A helical minibinder against a PRC-barrel domain protein

The binder covered a largely acidic surface of a PRC-barrel domain-containing protein from Actinomycetota, where strands, loops and short helical stretches presented carboxylates alongside tyrosine and small polar side chains.

Target sequence: MELWNYRPDVYDRNQSLDLVGYHVQATDGKIGSIDEATYEVGESYVIIDTGPWIFGKKVMLPGSVITRIDPQERNVYVSRTKEEIKNAPEFDEGSFKEPDYRQRLGDYYGRFPQTF

Starting binder, 77 residues: HETPREQLLRRIREIVERKTIIEPELEAKLAETRAAAEAGGSEEARLKYELARAKLEQFLRSKRILYALLLAELASV

Predicted starting complex, target first:
Amino acid sequence: MELWNYRPDVYDRNQSLDLVGYHVQATDGKIGSIDEATYEVGESYVIIDTGPWIFGKKVMLPGSVITRIDPQERNVYVSRTKEEIKNAPEFDEGSFKEPDYRQRLGDYYGRFPQTF
Amino acid sequence: HETPREQLLRRIREIVERKTIIEPELEAKLAETRAAAEAGGSEEARLKYELARAKLEQFLRSKRILYALLLAELASV
Repeated sequence: MELWNYRPDVYDRNQSLDLVGYHVQATDGKIGSIDEATYEVGESYVIIDTGPWIFGKKVMLPGSVITRIDPQERNVYVSRTKEEIKNAPEFDEGSFKEPDYRQRLGDYYGRFPQTF
Repeated sequence: HETPREQLLRRIREIVERKTIIEPELEAKLAETRAAAEAGGSEEARLKYELARAKLEQFLRSKRILYALLLAELASV
């Protein structure tokens, strides 16, 4: 399954959920809420406003790291720890337009074992 | 007791309402940053304008795809 897709068994296209505003849970705690989401095949990701965790910063996560979506509680669960997310290539709204940022992020997250 | 179609229409309404609130905010930010870039001409002002434009474009692309998915779901119920 491609890194930049939502998992079909997690994001069911027959539900057609809008993920903006959902709370994001790493394996070891909350990291923020979704500020932007994309739904394009091969270009699916979320941008998370980290709030107090990494004050003034946002992070980008490829769609395939989302392992569970709970629409009732508006929670999204990801397969990475807070430390793993903090160590990713730094997201900056100005730098995410640079041609190589998504490549570097893909190389980083592609190193982790796929979760079930 | 609400039917699956009625549940979907309510969800569509809620999503459309949220997007309708957000879109003018992004348009206003774009206009604000455009005016600042035209007035001052600084590199920082130009970058802010480019980011505001990119953010609106991304929002519109995501909205289009999400609405297409909602319409396909609606046709299936």

Nothing was measured in a laboratory: all structures and effects were computed. Each design was made from the best one so far, called the parent.

1. I65K+L69R put positive charges on the binder's second helix, where I65 had rested against target Y39 and E40, and L69 had touched target R13 while its backbone hydrogen-bonded to S16. The design underperformed badly in silico. No reliable binding pose emerged, perhaps because charged groups replaced nonpolar packing poorly.

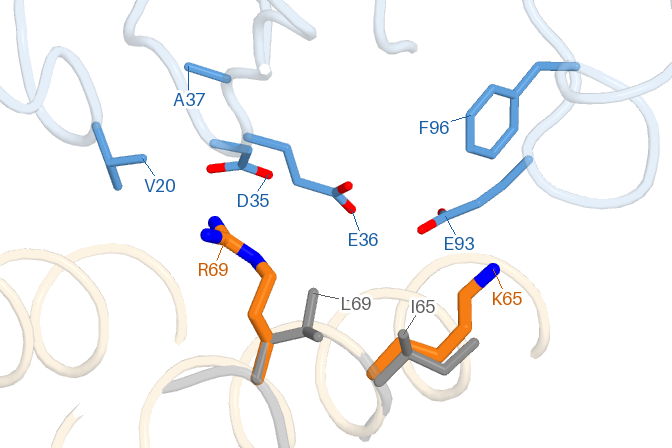
I65K+L69R near target V20, D35, E36, A37, E93 and F96, with the parent overlaid on the new pose, old side chains gray, new ones orange and target residues blue. Throughout, dashed lines are the polar contacts of just the one model drawn; only those that persist from model to model count as bonds in the text.

2. I65M+L66V altered two binder residues that lay against target Y39, with I65 also touching E40 and L66 touching D18. A large loss of affinity was expected. The binder could not be placed with confidence, suggesting that shape mattered here as well as hydrophobicity.

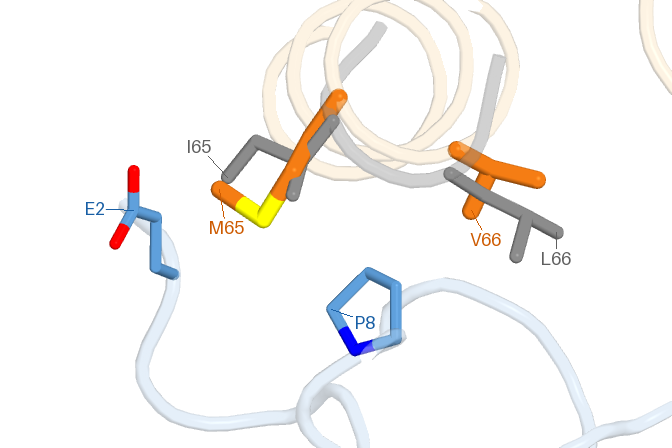
I65M+L66V near target E2 and P8, with the parent overlaid.

3. K55W+R61V removed two basic side chains: K55 had formed a salt bridge with target E36, close to target K58, and R61 had only grazed target E40. The pair was expected to hurt severely. No dependable pose remained, possibly because the acidic surface favored the lost charges.

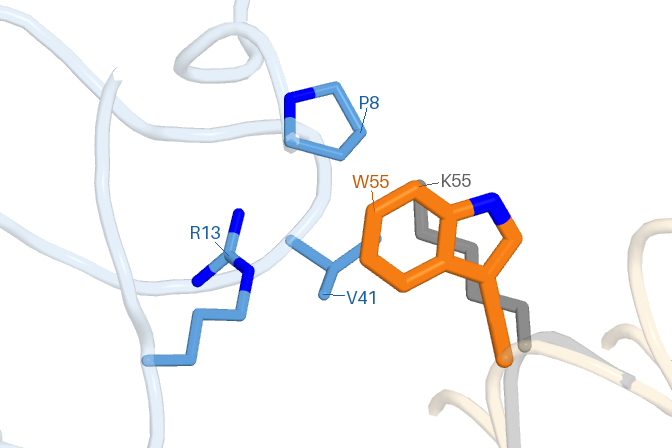
K55W near target P8, R13 and V41, with the parent overlaid.

4. R11F replaced a first-helix arginine that had hydrogen-bonded to the backbone of target S16. This mutation was expected to reduce affinity sharply. The binder's placement became uncertain, plausibly because a phenyl ring cannot donate that hydrogen bond.

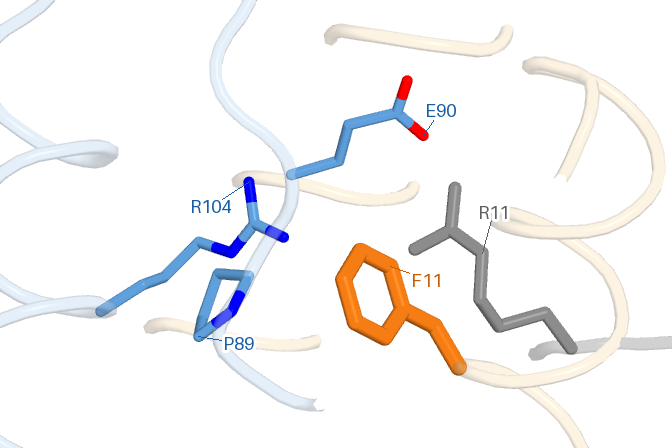
R11F near target P89, E90 and R104, with the parent overlaid.

5. A54Y+L69S enlarged an alanine that had touched target K97 and shortened the leucine beside target R13 and S16. In silico, the design underperformed by a wide margin. It had no convincing pose; crowding at position 54 or lost packing at 69 could have been responsible.

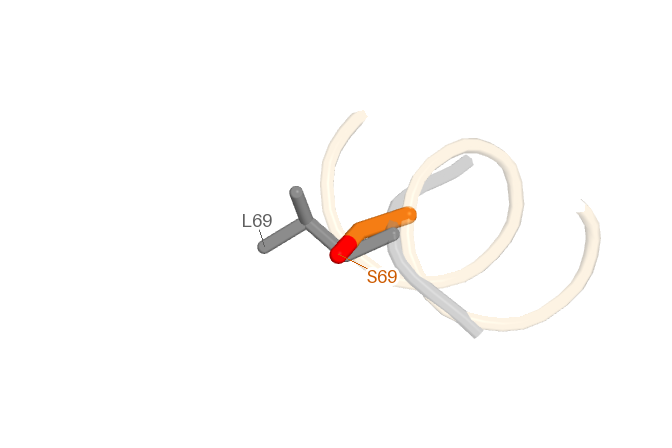
L69S, with the parent overlaid on the new pose.

6. E73Y exchanged a glutamate that had lain against target N14 and Q15 and hydrogen-bonded to S16. The change was expected to hurt greatly. No trustworthy interface formed, and the bulky ring probably could not reproduce the carboxylate's hydrogen bonding.

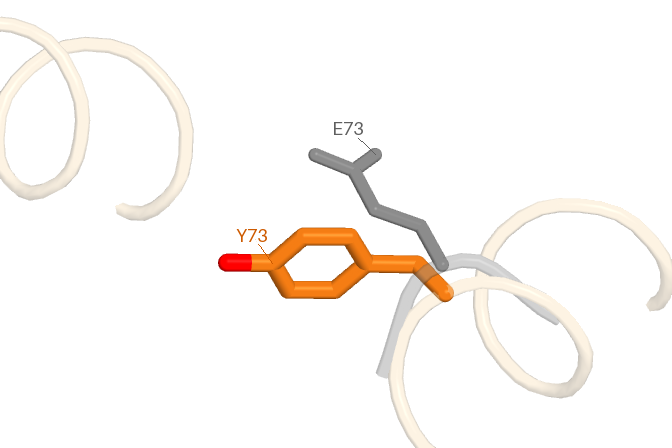
E73Y, with the parent overlaid on the new pose.

7. E73H put a smaller, polar ring in place of the same glutamate beside target N14, Q15 and S16. It too underperformed heavily in silico. The pose was again unresolved, suggesting that hydrogen-bonding ability was insufficient without glutamate's charge or geometry.

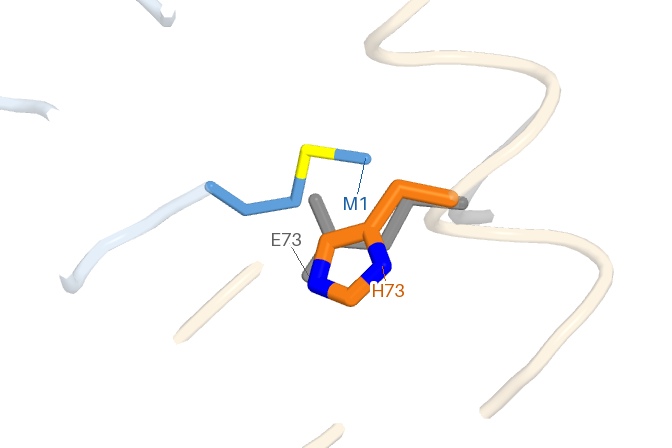
E73H near target M1, with the parent overlaid.

8. K55Y changed only the lysine that had paired with target E36 near target K58. It was expected to reduce affinity steeply. The binder found no reliable position, so losing the salt bridge, or adding a ring, apparently outweighed any relief from repulsion by K58.

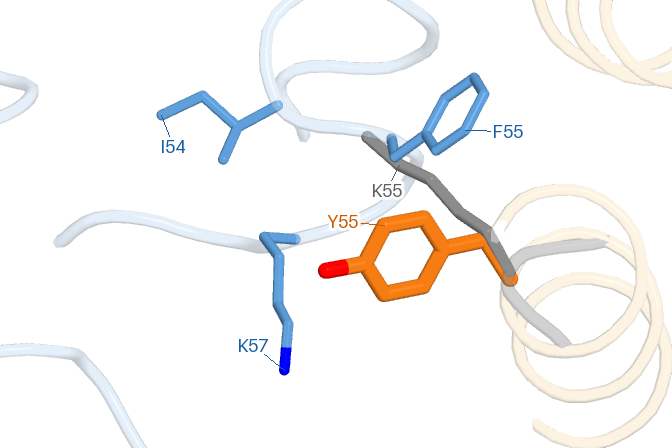
K55Y near target I54, F55 and K57, with the parent overlaid.

9. L47R replaced a second-helix leucine that had made no consistent contact with the target. The design outperformed its parent in silico and was carried forward. R47 had no steady partner either, while binder L66 shifted its packing from target Y39 to S16. These contacts did not explain the gain, although longer-range attraction to the acidic target may have contributed.

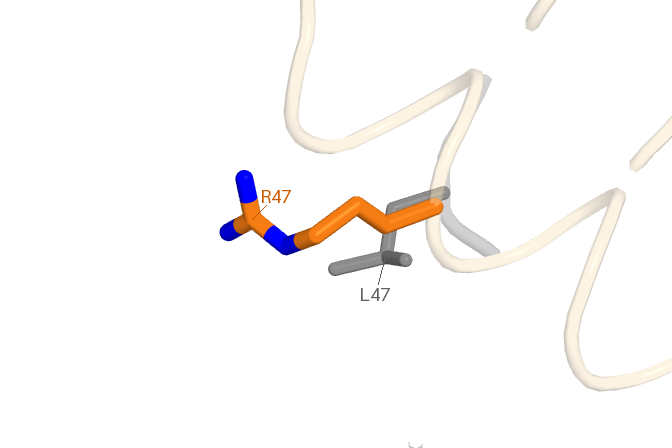
The L47R mutation in close-up.

10. E73M substituted a flexible, nonpolar chain for the glutamate, which in the new parent touched target N14 and hydrogen-bonded to S16, including its backbone. A severe drop in affinity was expected. As with tyrosine and histidine, no credible pose emerged, pointing to a need for the carboxylate itself.

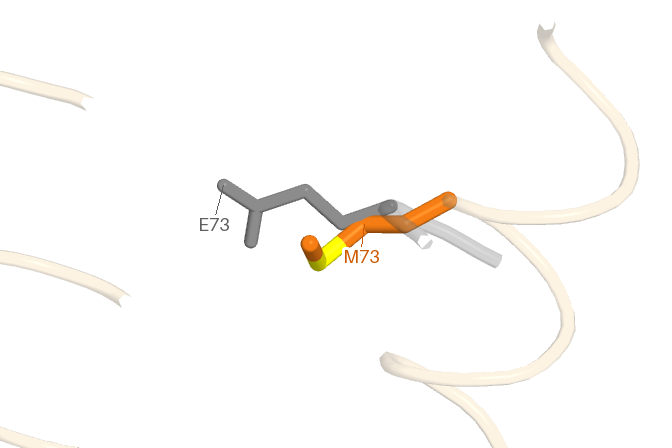
E73M, with the parent overlaid on the new pose.

11. Q58R lengthened and charged a second-helix residue that had rested on target T38. The mutation was expected to enhance affinity and joined L47R in the parent. R58 formed a salt bridge with target E36, while binder K55 gave up that bridge but stayed against E36. Binder R47 also paired with target D92, and L51 reached target G94. Better charge pairing along the helix was the likely benefit.

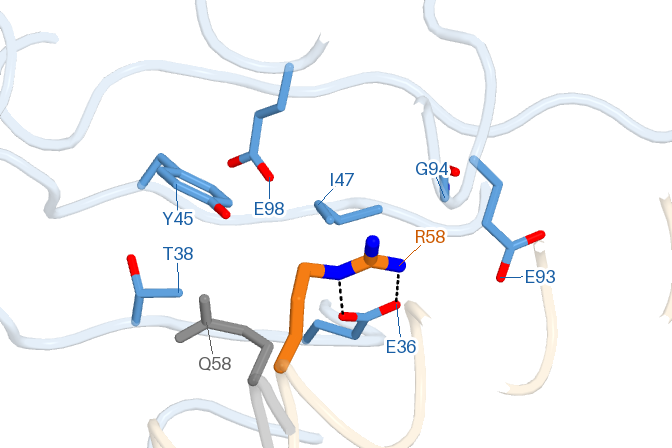
Q58R with target E36, T38, Y45, I47, E93, G94 and E98.

12. E50A+K55E removed a glutamate with no regular target contact and reversed the charge of K55, which now bridged to target D35, touched E36 and lay near K58. The combination was expected to hurt. A50 met target F96 and binder R61 paired with target E98, but E55 sat near target D35 and E36, and binder L51 and L69 lost their packing on G94 and S16, respectively. Repulsion between carboxylates was a likely cause, though neither mutation was tested alone.

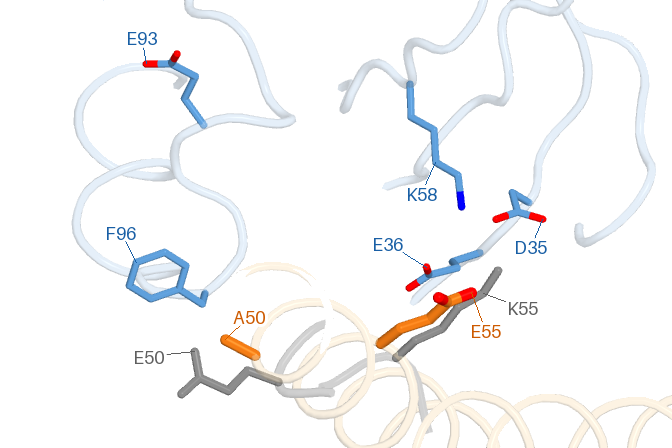
E50A+K55E with target D35, E36, K58, E93 and F96.

13. L69F introduced an aromatic ring where leucine had lain against target R13 and S16. The design greatly underperformed its parent in silico. The binder adopted a different pose, with F69 against target W4, Y45, M60, Y101 and R102. The ring may have fitted the original site poorly, and its new contacts belonged to a less favorable arrangement.

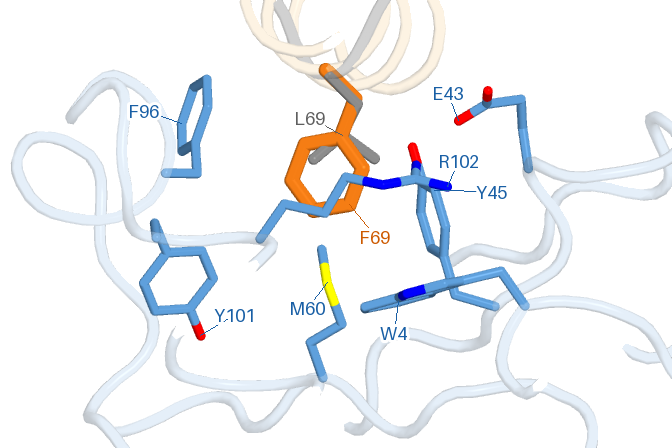
L69F near target W4, Y45, M60, Y101 and R102, with the parent overlaid.

14. L51A+L69N replaced two leucines, the first touching target E93 and G94 and the second R13 and S16. Together they were expected to help, and both were kept. A51 still touched E93, the backbone of N69 hydrogen-bonded to S16, and binder R58 gained packing against target Y45. Less hydrophobic bulk may have suited these polar patches, but the benefit could not be assigned to either mutation.

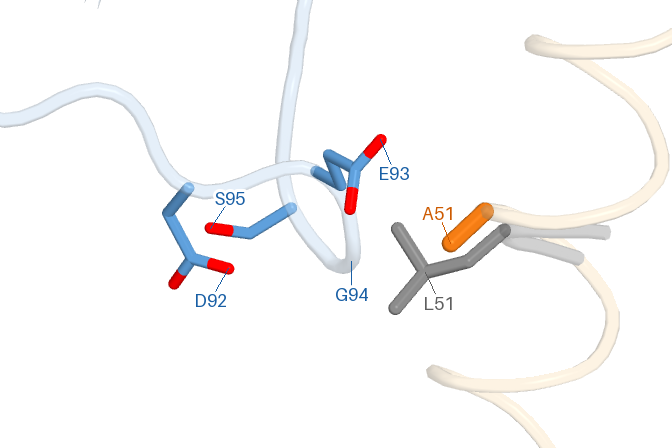
L51A with target D92, E93, G94 and S95.

15. K19S shortened a first-helix lysine that had formed a salt bridge with target D18. It was expected to reduce affinity drastically. The complex had no well-defined pose, presumably because serine lacked both the charge and the reach for that pairing.

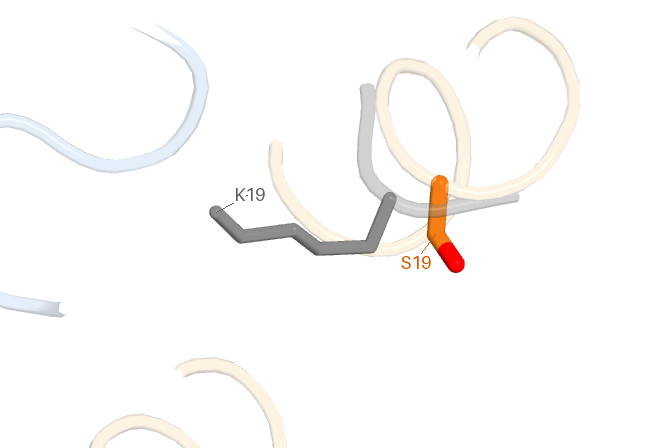
K19S, with the parent overlaid on the new pose.

16. K19D+A51E placed acids where K19 had paired with target D18 and A51 had touched target E93. In silico, this design underperformed severely. No reliable arrangement was found; either new carboxylate could have been repelled by its acidic neighbor on the target.

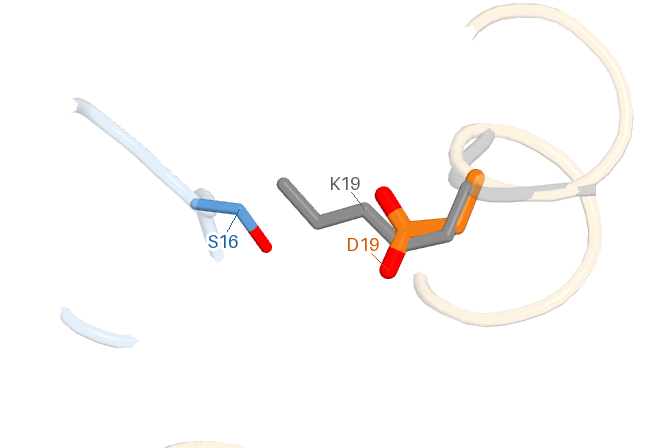
K19D near target S16, with the parent overlaid.

17. R58P replaced the arginine that had bridged to target E36 and lain across Y45 and I47. The mutation was expected to hurt badly. The binder could no longer be positioned confidently, probably because proline both removed those contacts and disturbed the helix.

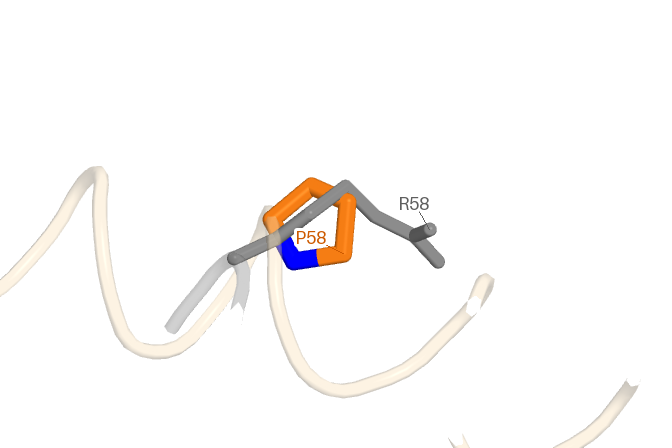
R58P, with the parent overlaid on the new pose.

18. K19V put a branched, nonpolar residue in place of the lysine paired with target D18. It was expected to reduce affinity, and the parent was retained. V19 made no lasting target contact. Binder K63 paired with D18 instead, but I15 lost its contact there, R11 traded its hydrogen bond to target S16 for packing on L17, and R47 lost its bridge to target D92. The substitute salt bridge apparently compensated only in part.

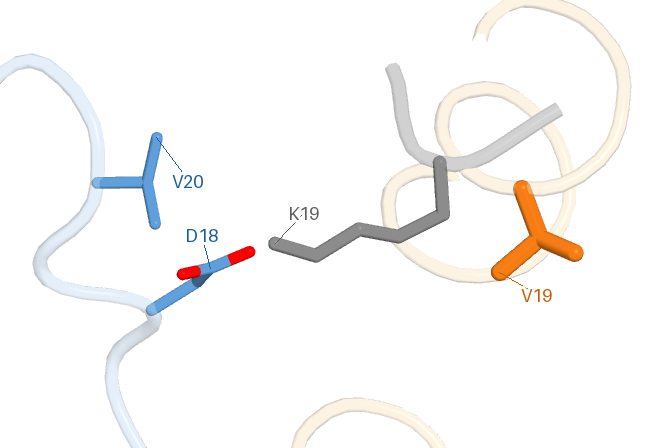
K19V with target D18 and V20.

The best overall was design 14, carrying L47R+L51A+Q58R+L69N. It far outperformed the starting binder in silico and had a confidently predicted interface.

Final sequence: HETPREQLLRRIREIVERKTIIEPELEAKLAETRAAAEAGGSEEARRKYEAARAKLERFLRSKRILYANLLAELASV

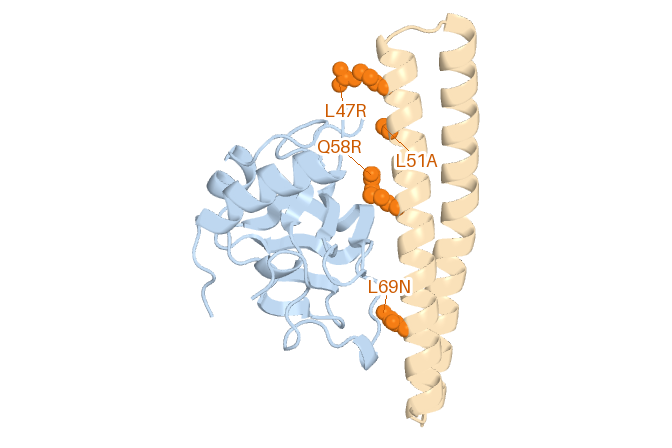
The final complex, with the target pale blue, the binder pale orange and side chains that differ from the start as orange spheres.

The predictions favored long, basic binder side chains facing the target's acids: R18 and K19 at D18, R47 at D92, K55 at D35, R58 at E36, and R61 at E40 and E43. They also favored hydrogen bonding around target S16, with an arginine donor at binder position 11 and a glutamate acceptor at 73. Aliphatic packing came from binder I65 and L66 on target Y39, I15 on D18 and L70 on S16, while binder S62 hydrogen-bonded to the backbone of target A37. Alanine at 51 and asparagine at 69 were favored as a pair.

The predictions argued against replacing binder R11, K19 or E73, against aromatic rings at 55 or 69, and against proline at 58. Acids facing target carboxylates, and changes to I65 and L66, were also disfavored, although that evidence came only from paired mutations.